User: The target is a winged helix-turn-helix transcriptional regulator from Brevibacterium: MLTITNHLDVMNRLGRAMADPTRSRILLMLLEGPNHPAVISRELGLSRSNVSNHLACLRDCGIVVAEPEGRKTRYEIADPHLTRALTALLETTLAVDQGASCIDPACSVPTRCKMEAGA
The starting design is an 82-residue minibinder: HLSLEEQAAILKQMLINLKFHYDLTNEFYGDYIDELKAAKGDKKKEKKYRKEIKDLKTMMKNLKKQIKAVTKALKAVIAAMQ

The two are predicted to dock like this:
Amino acid sequence: MLTITNHLDVMNRLGRAMADPTRSRILLMLLEGPNHPAVISRELGLSRSNVSNHLACLRDCGIVVAEPEGRKTRYEIADPHLTRALTALLETTLAVDQGASCIDPACSVPTRCKMEAGA
Amino acid sequence: HLSLEEQAAILKQMLINLKFHYDLTNEFYGDYIDELKAAKGDKKKEKKYRKEIKDLKTMMKNLKKQIKAVTKALKAVIAAMQ
């Protein structure tokens, strides 16, 4: 069993996992608590082959764990630290300067602060 | 520059991962077989479910091939360690 504790590797694994919108939706469901593949497929309206591939990917990366429950399998976030980090991430507001225009002196690209017109 | 021991450990983990992926896919396959039986007489659902079942069977077949290939590679690495 390989354990990934290098901070860069952890960051990169999480980034790749979250870059896919479908995997992010699955992660959000699991953040609410342990869940089963059939429920995930039904609640998210995803094909079962799609859910199988994404859950396998999440498990292979160490982000989720799977535990047998009779003839069904239960998935959950692998580490409480990850649960806390993802919860904190969801509380984040990504502010963008829409109208005030980024006439912000701290902006490192002055002409870019006019609007996102092709830059 | 991986040692034989490191190669074996990676291959063993790959087998664990592939077997879990196969079992998950098989769980879905079993569910759909039951749903197909329950949808008897509904041509639209039957067509949809048969397509999904075919996709799952193809995935399981490919996973079996990968498990076989990785098992062969692991046996070769273990033999080289002797």
Where do they meet?

Expert: Binder helix 1 lies across the target's helical residues P37, A38 and R48 through D60, and reaches strand residues K72, T73 and Y75. Helix 2 touches the target around S49. All structures and outcomes here are computed predictions, untested by experiment.

User: On helix 1, F20 touches target R59 and A66, while F28 touches target P37, A38, S41, R48, V51 and S52. What's the likely effect of F20N+F28L?

Expert: A large predicted gain in binding, so both swaps carry forward. N20 keeps target R59, and L28 keeps P37, A38, R48 and S52. Smaller side chains may let the helix seat better, though neither swap can be credited alone.

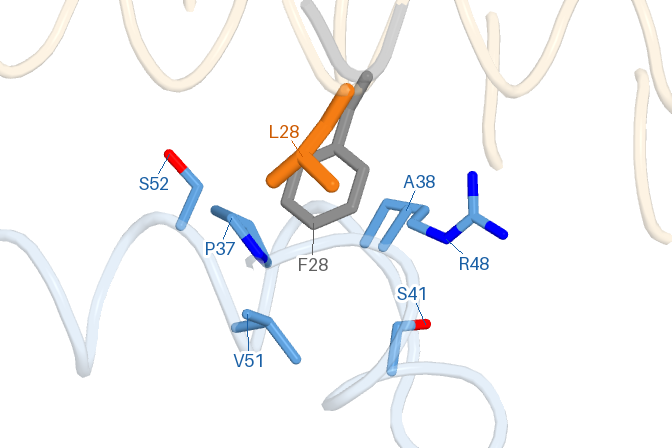
F28L, with the old side chain gray, the new one orange, and target residues including P37, A38, R48 and S52 blue. Here and below, any dashes link polar atoms that lie close in one sampled model; the text goes by what most predictions agree on, which may be fewer bonds.

User: E35 on helix 1 now forms salt bridges with target R42 and R48, and L56 on helix 2 rests against target R48 and S49. Does E35Q+L56F outperform the best design so far?

Expert: No, it is predicted to bind far worse. Q35 only grazes R48, while F56 keeps the leucine's partners. Lost charge pairing, added bulk or both could be responsible.

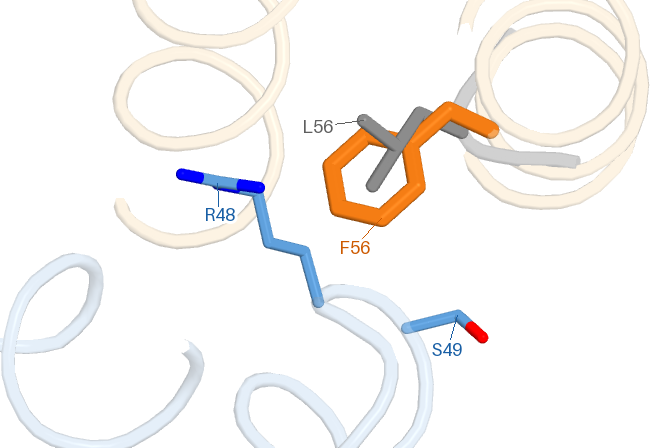
L56F beside target R48 and S49, with the old binder laid onto the new pose.

User: L24 on helix 1 nestles among target P37, S52, L55 and Y75, and E52 on helix 2 touches target S47. Would L24V+E52Q tighten or loosen the grip?

Expert: Loosen it greatly, by prediction. The mutant has no reliable placement on the target. Valine may be too short for the leucine's niche, but E52Q could also contribute.

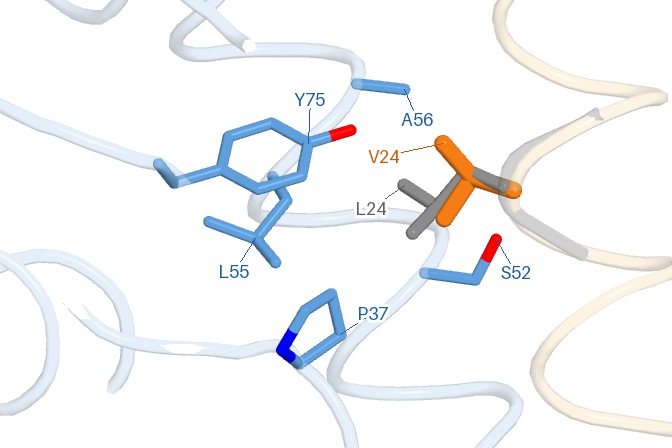
L24V laid onto the earlier pose, near target P37, S52, L55 and Y75.

User: D31 on helix 1 pairs with target R42 and R48, and binder L56 touches R48 and S49. Which way does D31E+L56S shift affinity?

Expert: Predicted affinity drops sharply, and the binding position becomes uncertain. A longer acid might fit the arginines poorly, or serine might give up useful packing.

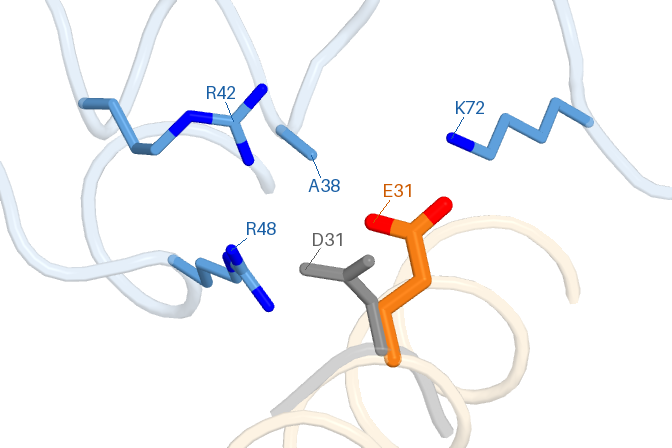
D31E with target A38, R42, R48 and K72.

User: Binder L28 contacts target P37, A38, R48 and S52, and binder L56 also meets R48, along with S49. Briefly, what is the expected effect of L28R+L56E?

Expert: It is expected to diminish binding severely. No trustworthy pose emerges. Both swaps put charge where a leucine packs, a plausible cost, though their effects can't be separated.

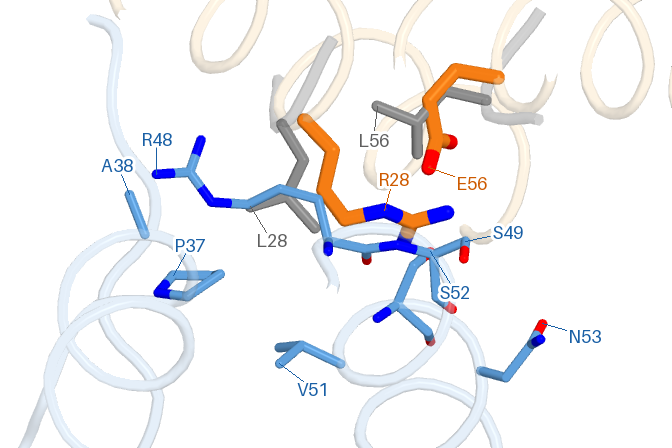
L28R+L56E laid onto the earlier pose, near target P37, A38, R48, S49 and S52.

User: Does L24P, replacing the leucine against target P37, S52, L55 and Y75, weaken or strengthen the association?

Expert: It greatly weakens the modelled association, leaving no dependable pose. Proline lacks the backbone NH that a helix uses for hydrogen bonding, so it may distort helix 1 as well as remove packing.

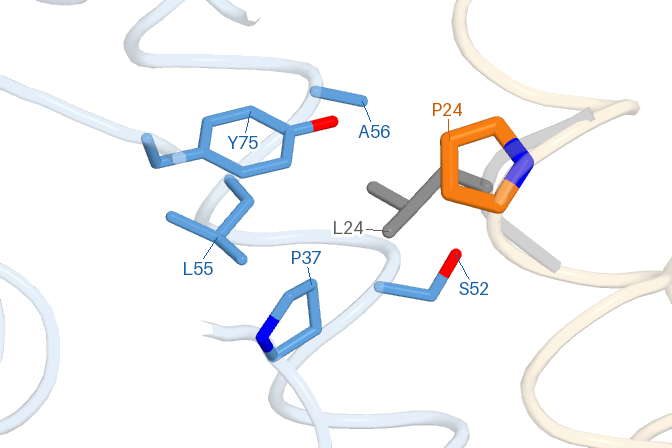
L24P laid onto the earlier pose, near target P37, S52, L55 and Y75.

User: What's the likely effect of L56I, at the helix 2 contact with target R48 and S49?

Expert: Likely no real change in predicted binding, so L56 stays. I56 touches only R48, and binder Y32 gains a hydrogen bond to that arginine's backbone. A similar hydrophobic side chain seems to suffice.

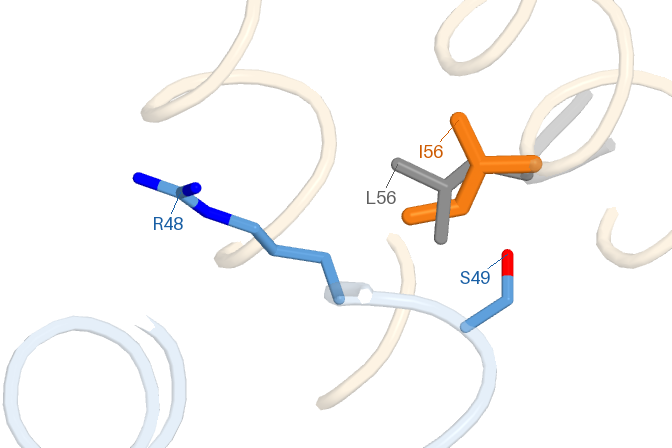
L56I beside target R48 and S49.

User: Binder D31 has salt bridges to target R42 and R48. Does D31L outperform the best design so far?

Expert: No, its computed binding is weaker. L31 only brushes target A38 and R48. The backbone of binder L28 gains a hydrogen bond to R48, apparently too little to replace the salt bridges.

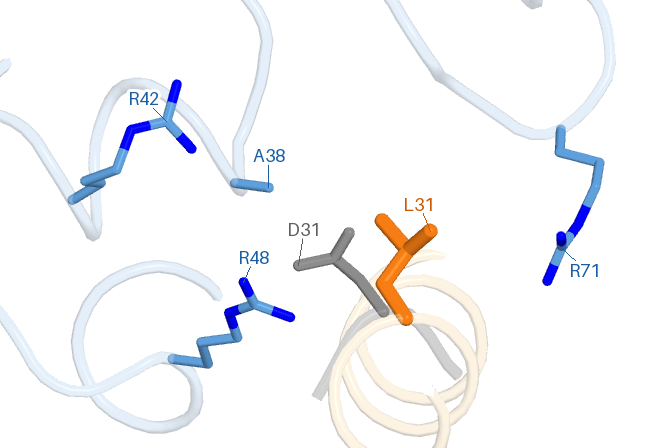
D31L with target A38, R42, R48 and R71.

User: E27 on helix 1 lies against target K72 and T73, hydrogen bonding to the side chain and backbone of T73. Would E27Q tighten or loosen the grip?

Expert: The predicted grip is far looser. Yet Q27 keeps those hydrogen bonds, still touches K72, and adds a bond to the backbone of target R71. The contacts don't explain the drop, though losing negative charge beside these basic residues might.

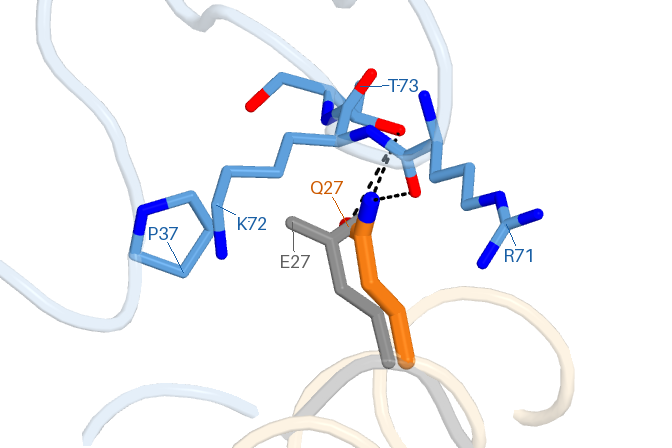
E27Q with target P37, R71, K72 and T73.

User: Y32 on helix 1 leans on target R48. Predict the direction in which Y32A shifts affinity.

Expert: Upward: predicted affinity rises, and Y32A joins the best design so far. A32 hardly reaches R48, but binder E52 now lies against that arginine and forms a salt bridge. Removing the ring may make room for this pairing.

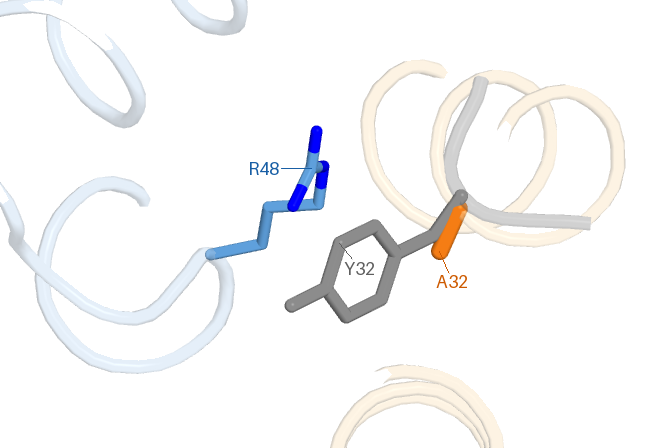
Y32A beside target R48.

User: Binder L24 still sits among target P37, S52, L55 and Y75. In short, what is the expected effect of L24H?

Expert: Binding is expected to fall steeply. H24 hydrogen bonds to target S52 and Y75 and touches L55 and A56, but loses P37. Binder N17 also gains a hydrogen bond to target D60. The added polar bonds seem a poor trade for leucine's hydrophobic fit.

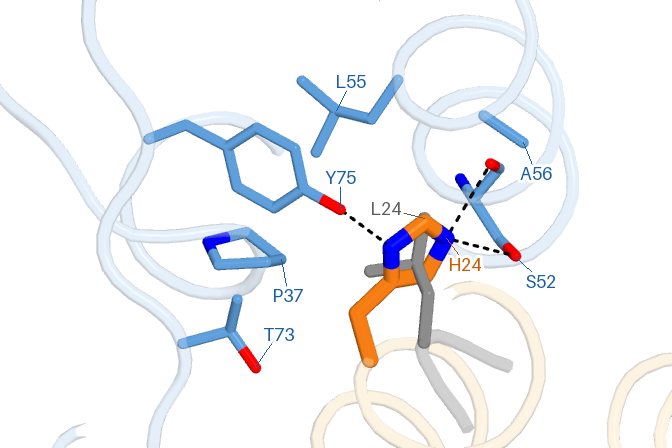
L24H among target P37, S52, L55, A56 and Y75.

User: Does L24D, in that same niche, weaken or strengthen the association?

Expert: It is predicted to weaken it greatly. D24 forms a salt bridge with target R59 and a hydrogen bond with Y75, but leaves P37, S52 and L55. Binder M59 gains contact with target N53, while binder E52 loses its packing against R48. Again, the niche appears to need leucine's nonpolar bulk.

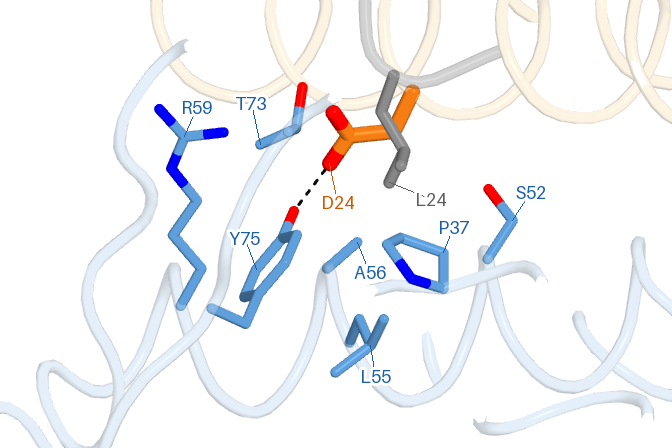
L24D among target P37, S52, L55, R59 and Y75.

User: On helix 1, Q13 skims target M1 and N17 touches target D60. What's the likely effect of Q13E+N17D?

Expert: No real change is predicted, and neither swap is kept. E13 has no stable contact, and D17 stays against D60 despite their like charges. This end of the interface may be forgiving.

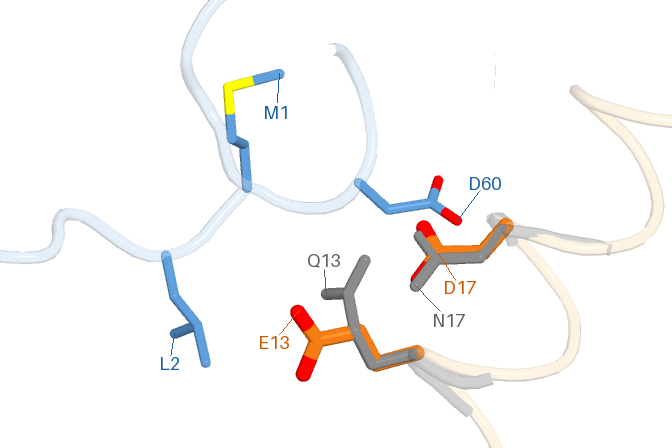
Q13E+N17D with target M1, L2 and D60.

User: M59 on helix 2 rests on target S49. Does M59L outperform the best design so far?

Expert: No, they are predicted to bind alike, so M59 stays. L59 keeps the S49 contact, which may explain the tie. Binder H21 adds packing against target S52, and binder E52 hydrogen bonds to the backbone of target R48, without evident benefit.

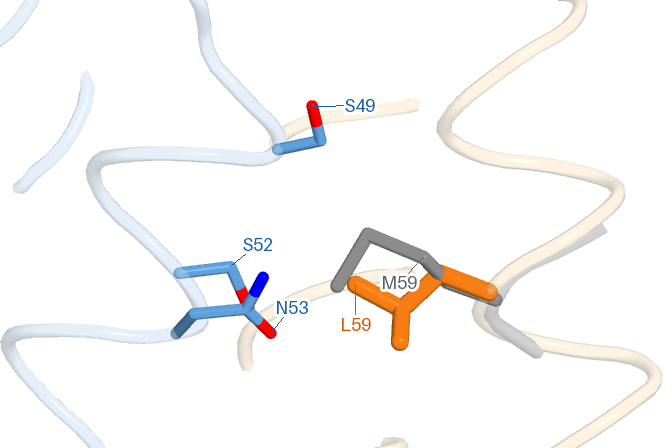
M59L near target S49, S52 and N53.

User: Binder E35 now pairs with target R42. Would E35D tighten or loosen the grip?

Expert: Neither, by prediction, so E35 stays. D35 pairs with target R48 instead, and binder D31 loses its bridge to R42. Binder A32 settles against R48, and binder E52 bonds to its backbone. The charge network seems able to rearrange at little cost.

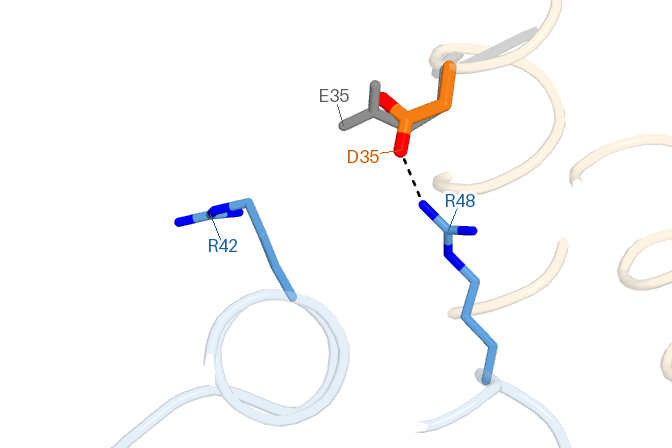
E35D with target R42 and R48.

User: Binder L56 contacts target R48 and S49. Which way does L56M shift affinity?

Expert: Neither way: computed affinity is about the same, and L56 stays. M56 keeps both contacts, and binder E52 gains a hydrogen bond to the R48 backbone. Flexible methionine probably fills the same space.

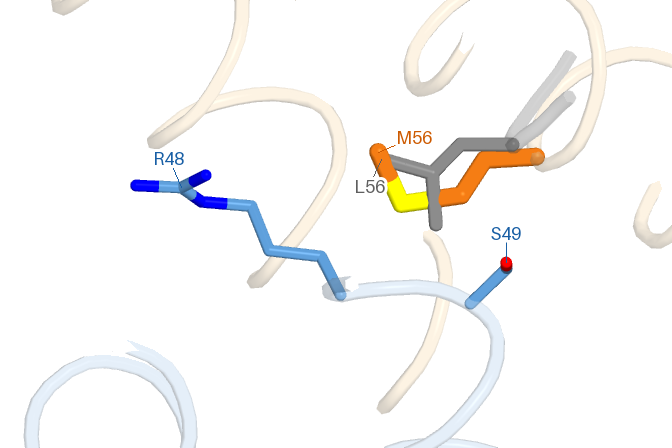
L56M beside target R48 and S49.

User: Which design is best overall?

Expert: F20N+F28L+Y32A, which has a confidently modelled interface and is predicted to bind far better than the start: HLSLEEQAAILKQMLINLKNHYDLTNELYGDAIDELKAAKGDKKKEKKYRKEIKDLKTMMKNLKKQIKAVTKALKAVIAAMQ

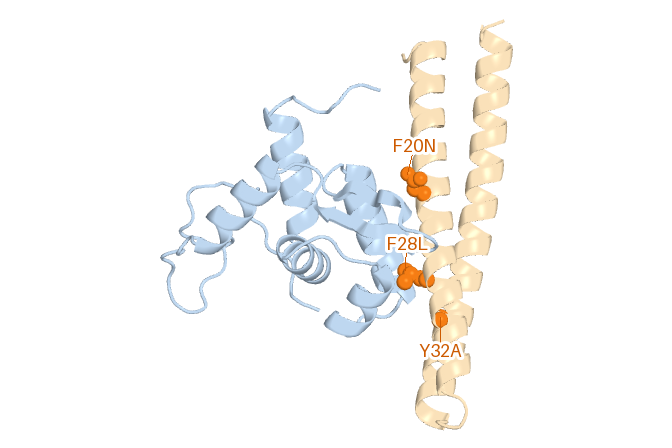
The whole complex, with the target pale blue, the binder pale orange, and the F20N+F28L+Y32A side chains as orange spheres.

User: What does this target want from a binder?

Expert: The predictions favor leucine at binder position 24, against target P37, S52, L55 and Y75. Nearby, binder H21 and T25 hydrogen bond to target S52, though neither is varied here. N20 and L28 together are preferred over two phenylalanines, and alanine over tyrosine at 32.

They also favor acids facing the target's basic residues: binder E27 by target K72 and T73, and binder D31, E35 and E52 around target R42 and R48. Aspartate serves equally at 35. On helix 2, medium hydrophobic side chains suit the target's S49 region: leucine, isoleucine or methionine at 56, and methionine or leucine at 59.

The predictions argue against proline, histidine or aspartate at 24, glutamine at 27 and leucine at 31. Valine at 24, arginine at 28, glutamate at 31, glutamine at 35 or 52, and aromatic or polar residues at 56 are suspect, but appear only in paired swaps. Extra hydrogen bonds are not favored when they cost the central hydrophobic fit or a well-placed negative charge.